The target is a phage tail protein: MAQSTILAAGVTAATSTDIDINNSQTVNVGIFGADGARLPRNVSFLIVMDTPDAPIPIAQIGLMSPVINLSGPGTFRVIRPAYTGAAFGVFLDGHG

Starting antibody Fv, numbered sequentially along each chain: VH: QVQLKESGPGLVAPSQSLSITCTVSGFSLTSNNVNWVRQPPGKGLEWLGMITSDGDTAYNSALKSRLSISKDNSKSQVFLKMNSLHTDDTARYYCARYGDKGMDYWGQGTTLTVSS VL: DIQMTQSPASLSASVGETVTITCRASGNIYDALAWYQQKQGKSPQLLVYYGSSLADGVPSRFSGSGSGTQYSLKINSLQPEDFGSYYCQHKNIYSVTFGGGTKLEIK

All structures and binding outcomes here are computed predictions, not measurements.

## Mutant 1

Light-chain D31G removes an acidic side chain from CDR-L1 of the starting design, which has no reliable pose on the target. Assuming the binder acquires this edit, the complex is predicted to be less stable, so the parent stays. The mutant cannot be placed reliably either, leaving no contacts to explain the drop.

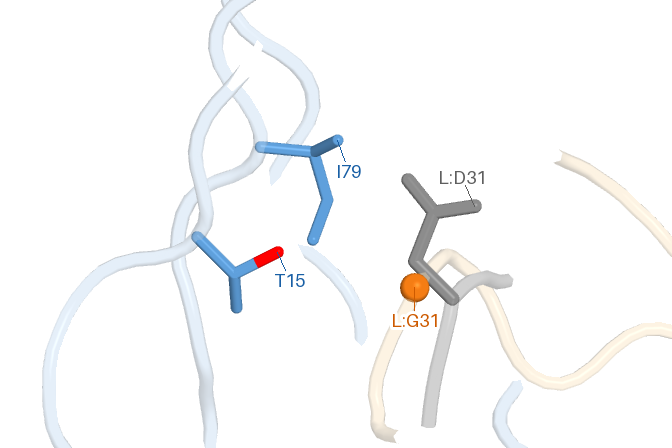
Light-chain D31G near target T15 and I79, with the old side chain gray, the new one orange and target residues blue. In every panel, a dashed line is a polar contact in that particular model; only those that persist from model to model count as bonds in the text.

## Mutant 2

Heavy-chain S53K replaces a CDR-H2 serine whose contacts are unknown. Relative to the parent, predicted binding improves, and the edit is kept. The binder now takes a defined pose, with K53 salt-bridging target D20. Pairing these charges probably helps anchor it.

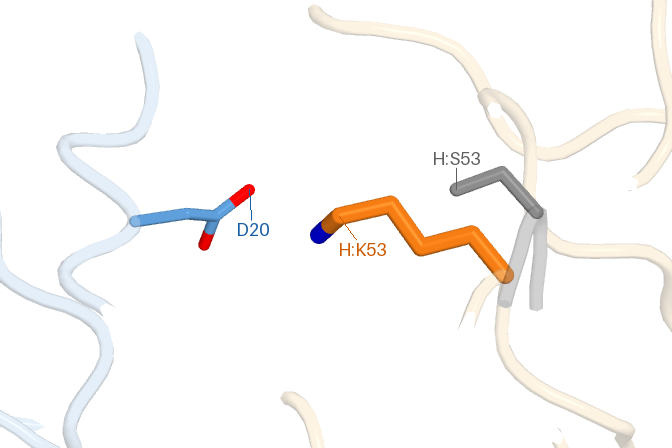
Heavy-chain S53K beside target D20.

## Mutant 3

Heavy-chain G99D changes a CDR-H3 glycine with no consistent target contact. Given this edit, the binder is expected to bind no differently, and the parent stays. The aspartate also finds no partner, although neighboring heavy-chain D100 now rests against target D18.

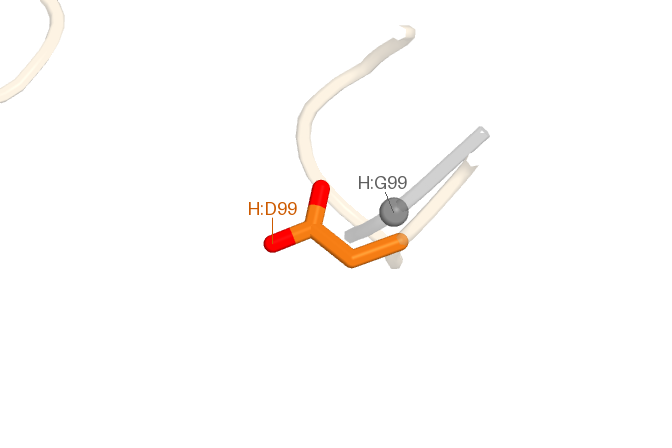
Heavy-chain G99D, with no target residue close enough to draw.

## Mutant 4

Light-chain N92S shortens a CDR-L3 residue that hydrogen-bonds to the backbone of target T51 and D53. The modelled complex is about as stable as before, and the edit is dropped. Serine bonds to the backbone of target P52 instead. New backbone bonds nearby may offset the lost salt bridge between light-chain K91 and target D18.

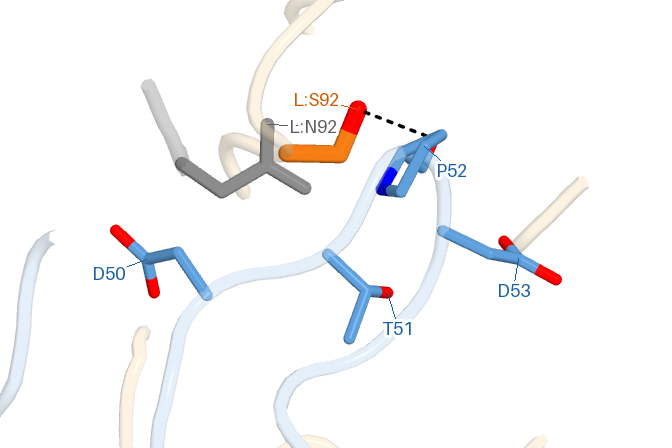
Light-chain N92S with target D50, T51, P52 and D53.

## Mutant 5

The edits are light-chain Y50V/K91L/I93V/Y94D. In the parent, Y50 contacts target T15 through D18 and R77, K91 pairs with target D18, I93 touches target T75, and Y94 covers target D50 through P52. Predicted binding deteriorates sharply, so the parent stays. No reliable pose remains. Losing both aromatic rings and a salt bridge plausibly removes too much, but no single edit can be blamed.

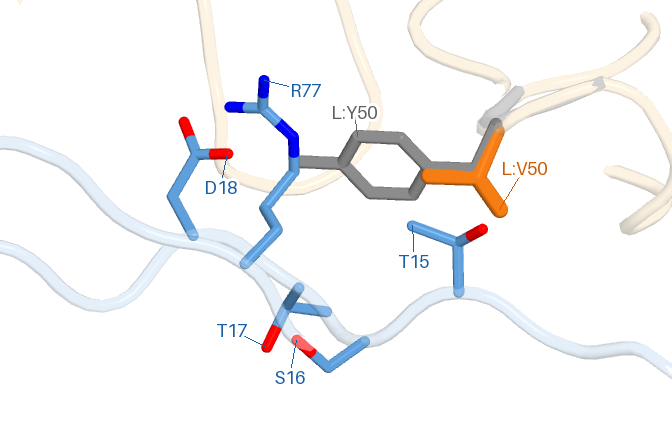
Light-chain Y50V, overlaid on the parent's pose, with target T15 through D18 and R77.

## Mutant 6

Light-chain Y30F/Y50F/N92L/S95T alters Y30, which lies on target L46, V48, P55, P57 and I79, and S95, which grazes target P52. Y50 and N92 both hydrogen-bond to the target. With these edits, the binder is expected to bind far worse, and none is kept. It loses its defined pose, perhaps because hydrogen-bonding groups are stripped away.

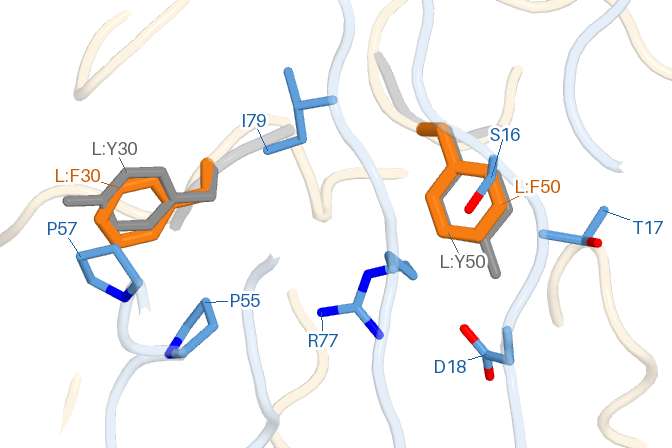
Light-chain Y30F/Y50F, overlaid on the parent's pose, with target residues including D18, P55 and I79.

## Mutant 7

Light-chain Y30F alone removes the hydroxyl from the ring on that hydrophobic patch. The complex is predicted to be about as stable as before, and tyrosine stays. Phenylalanine covers the same residues, so the hydroxyl seems dispensable. Mutant 6's loss therefore probably involves its other edits.

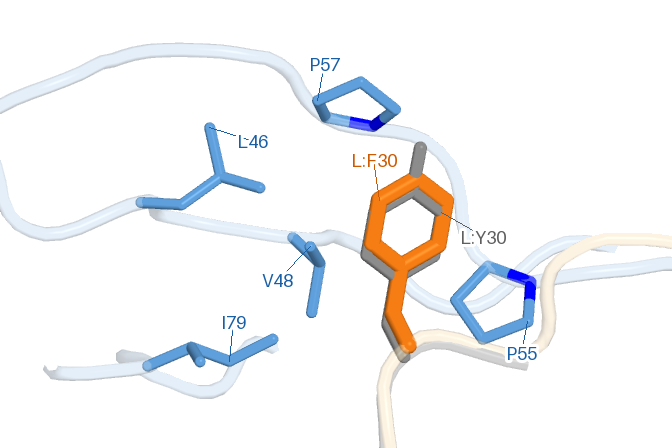
Light-chain Y30F with target L46, V48, P55, P57 and I79.

## Mutant 8

Light-chain I93R replaces a CDR-L3 isoleucine resting on target T75. Relative to the parent, predicted binding improves greatly, and this mutant becomes the parent. Arginine salt-bridges target D20, hydrogen-bonds to target N22, T75 and the G74 backbone, and lies along target D50 and P73. Its long stem likely preserves packing while its charged tip reaches polar partners that isoleucine cannot use. The backbones of light-chain I29 and Y30 also gain bonds to target R77.

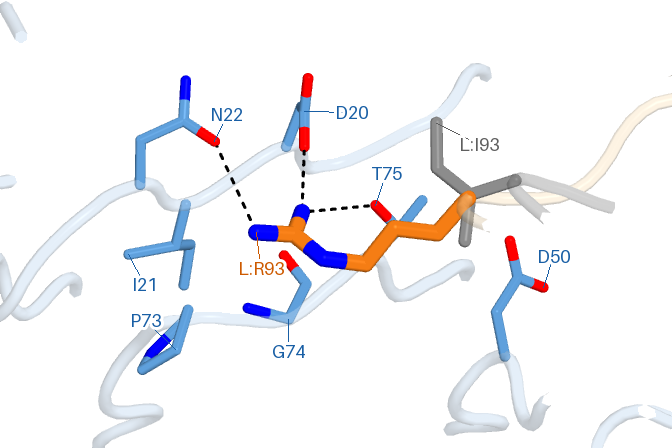
Light-chain I93R with target D20 through N22, D50 and P73 through T75.

## Mutant 9

Light-chain N28F/Y30W/D31S reshapes CDR-L1, where N28 grazes target A54 and P55, Y30 covers the hydrophobic patch, and D31 hydrogen-bonds to target T15. Given these edits, the binder is expected to bind worse, so they are dropped. Tryptophan still covers the patch and F28 adds little, but the loop's bonds to target T15 and R77 disappear, which may explain the decline.

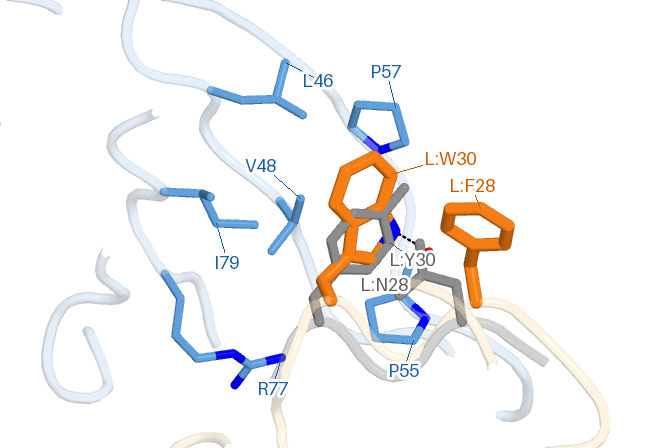
Light-chain N28F/Y30W with target residues including P55, P57 and R77.

## Mutant 10

Heavy-chain K53Y joins light-chain I29W/D31T/A32W. In this parent, K53 only brushes target N22, D31 bonds to target T15, and I29 and A32 meet target R77. The modelled complex is far less stable, and the parent stays. Heavy-chain Y53 bonds to target N22 and both tryptophans find contacts, but light-chain Y30 loses target P55, and T31 misses target T15. The added bulk may displace CDR-L1.

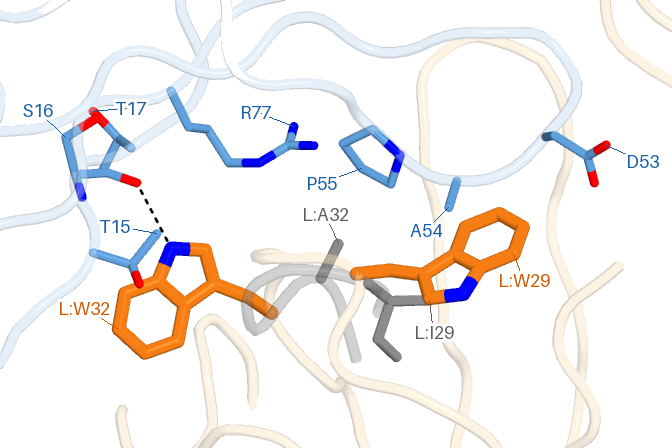
Light-chain I29W/A32W with target residues including T15, P55 and R77.

## Mutant 11

Heavy-chain D54M, at a residue bonded to target N22, accompanies light-chain Y30R/Y50M/R93T, at residues engaging the target's hydrophobic patch, D18 and D20 respectively. Predicted binding deteriorates, and the edits are dropped. Light-chain R30 still lies on the patch, but M50 retains only target R77, T93 loses the salt bridge, and heavy-chain M54 has no lasting contact. The lost polar interactions are a likely cause.

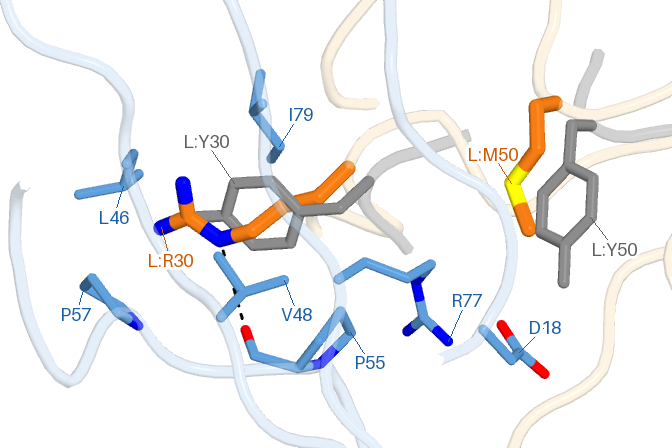
Light-chain Y30R/Y50M with target residues including D18, P55 and R77.

## Mutant 12

Light-chain A32G trims an alanine that just reaches target R77. Given this edit, the binder is expected to bind no differently, so the parent stays. Glycine keeps the faint contact and light-chain Y50 regains target T15, suggesting that the methyl group matters little.

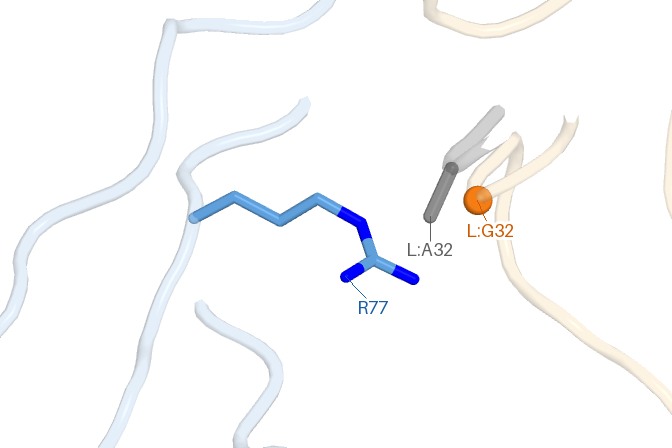
Light-chain A32G beside target R77.

## Mutant 13

Light-chain S52N changes a CDR-L2 serine without a regular target partner. Assuming the binder acquires it, the complex is predicted to be about as stable as before, and the parent stays. Asparagine also makes no lasting contact, which probably explains the indifference.

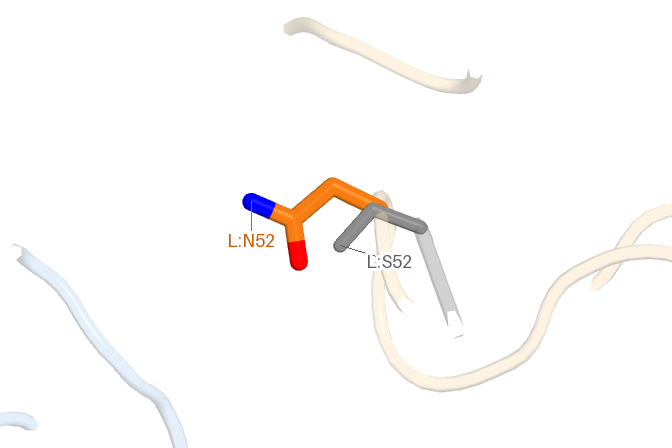
Light-chain S52N, with no target residue close enough to draw.

## Mutant 14

Light-chain N28P/I29L/N92F/R93N changes residues that meet target A54 and P55, R77, the T51 loop and D20, respectively. Relative to the parent, predicted binding deteriorates severely, and nothing is kept. The binder can no longer be placed with confidence. Removing polar anchors from CDR-L3 is a plausible cause, though proline could also distort CDR-L1.

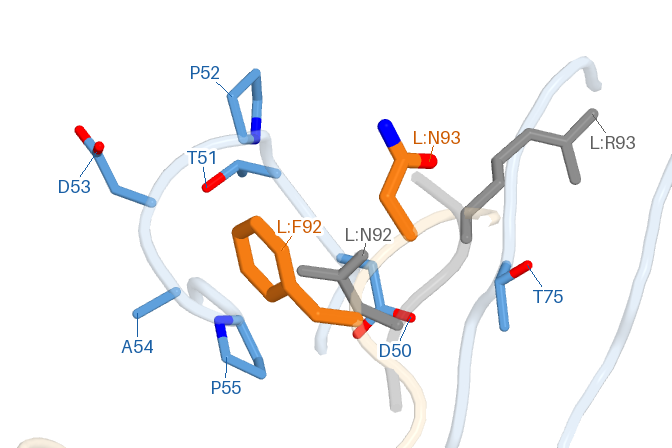
Light-chain N92F/R93N with target D50 through P55 and T75.

## Mutant 15

Heavy-chain T52Y/G99D combines with light-chain A32G/S52N. Of the old residues, only A32 reaches the target, lightly, at R77. With these edits, the binder is expected to bind better, and all are kept. Heavy-chain Y52 and D99 graze target D20 and D18, light-chain N52 grazes target A13, and heavy-chain D100 gains bonds to target T17 and D18, although some bonds elsewhere are lost. Closer seating of CDR-H3 may be responsible. T52Y is untested alone and the others are individually neutral, so the gain could come from T52Y or the combination.

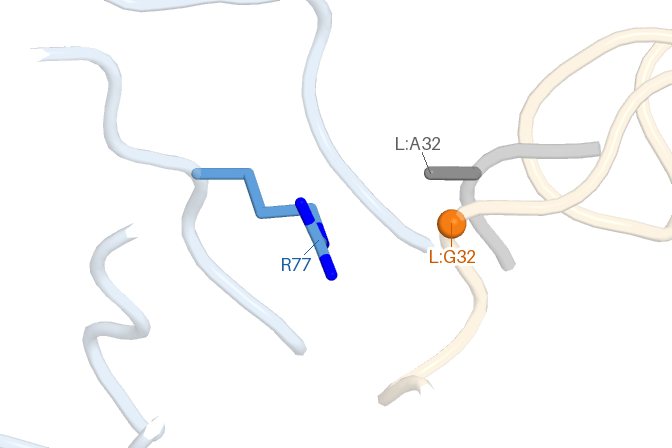
Light-chain A32G with target R77.

## Mutant 16

Heavy-chain Y98M, at a residue bonded to target D18, joins light-chain D31S/R93Y/Y94I, at residues engaging target T15, D20 and D50 through P52. The complex is predicted to be far less stable, so the parent stays. No dependable pose survives, probably because several separate anchors change at once.

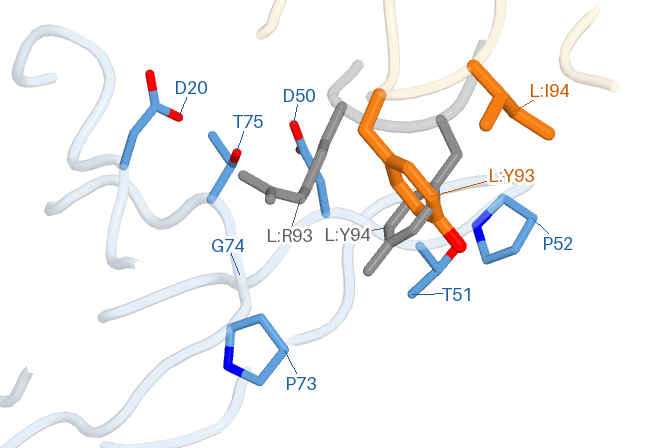
Light-chain R93Y/Y94I with target residues including D20, D50, P52 and T75.

## Mutant 17

Heavy-chain A58Y accompanies light-chain D31N/Y50H. A58 has no consistent contact, D31 bonds to target T15, and Y50 spans target T15 through D18 and R77. Predicted binding improves, and this mutant becomes the parent. Light-chain N31 keeps its bond, while H50 holds target D18 and adds a bond to the target's S16 backbone. Light-chain Y49 now meets target T17 and N52 bonds to target A13, whereas heavy-chain Y58 finds no partner. CDR-L2 may fit this polar stretch more closely, but no edit is isolated.

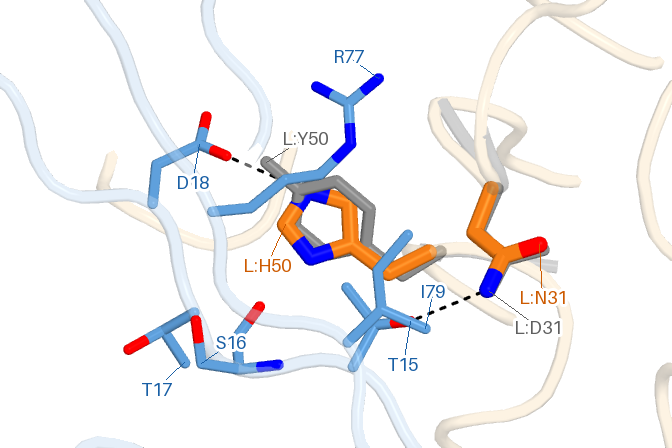
Light-chain D31N/Y50H with target T15 through D18, R77 and I79.

## Mutant 18

Heavy-chain D54R/D100G joins light-chain N31A/Y94D. D54 skims target N22 and N23, D100 rests on target T17 and D18, N31 bonds to target T15, and Y94 covers target D50 through P52. Given these edits, the binder is expected to bind far worse, and they are dropped. Heavy-chain R54 stays peripheral and G100 keeps only a backbone bond. Light-chain A31 loses its bond and D94 retains only target P52. Lost packing and an acid near target D50 may both contribute.

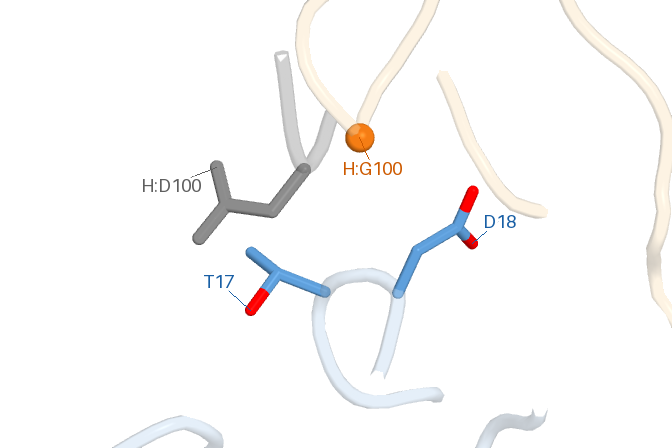
Heavy-chain D100G with target T17 and D18.

## What the predictions favor

The best design is mutant 17, predicted to bind far better than the start. It carries heavy-chain T52Y/S53K/A58Y/G99D and light-chain D31N/A32G/Y50H/S52N/I93R.

Its sequence: VH: QVQLKESGPGLVAPSQSLSITCTVSGFSLTSNNVNWVRQPPGKGLEWLGMIYKDGDTYYNSALKSRLSISKDNSKSQVFLKMNSLHTDDTARYYCARYDDKGMDYWGQGTTLTVSS VL: DIQMTQSPASLSASVGETVTITCRASGNIYNGLAWYQQKQGKSPQLLVYHGNSLADGVPSRFSGSGSGTQYSLKINSLQPEDFGSYYCQHKNRYSVTFGGGTKLEIK

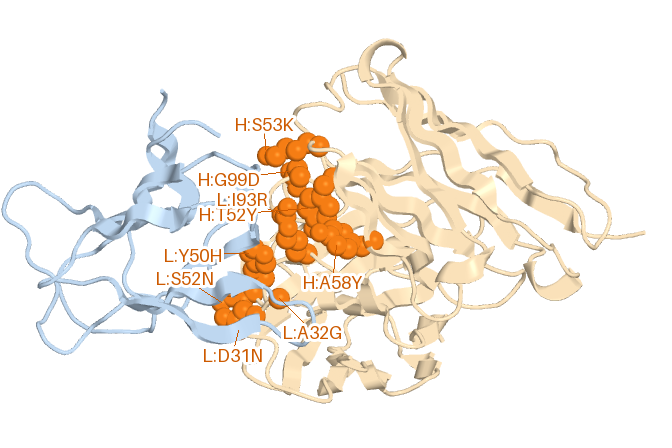
The final complex, with the target pale blue, the binder pale orange and changed side chains as orange spheres.

The predictions most clearly favor long, positive side chains near target D20: light-chain R93 and heavy-chain K53 each help as a single edit. The target's hydrophobic patch suits tyrosine or phenylalanine at light-chain position 30. Target T15 through D18 appears to want close-packed hydrogen-bonding residues, here light-chain N31 and H50 and heavy-chain Y98 and D100. Target D50 through P52 is held by polar light-chain N92 and aromatic light-chain Y94.

The evidence on what to avoid comes mostly from combined edits. It argues against replacing light-chain R93, crowding CDR-L1 with tryptophans, removing the rings at light-chain 50 and 94, making light-chain 92 hydrophobic, or shortening light-chain 31 so that it loses its bond to target T15.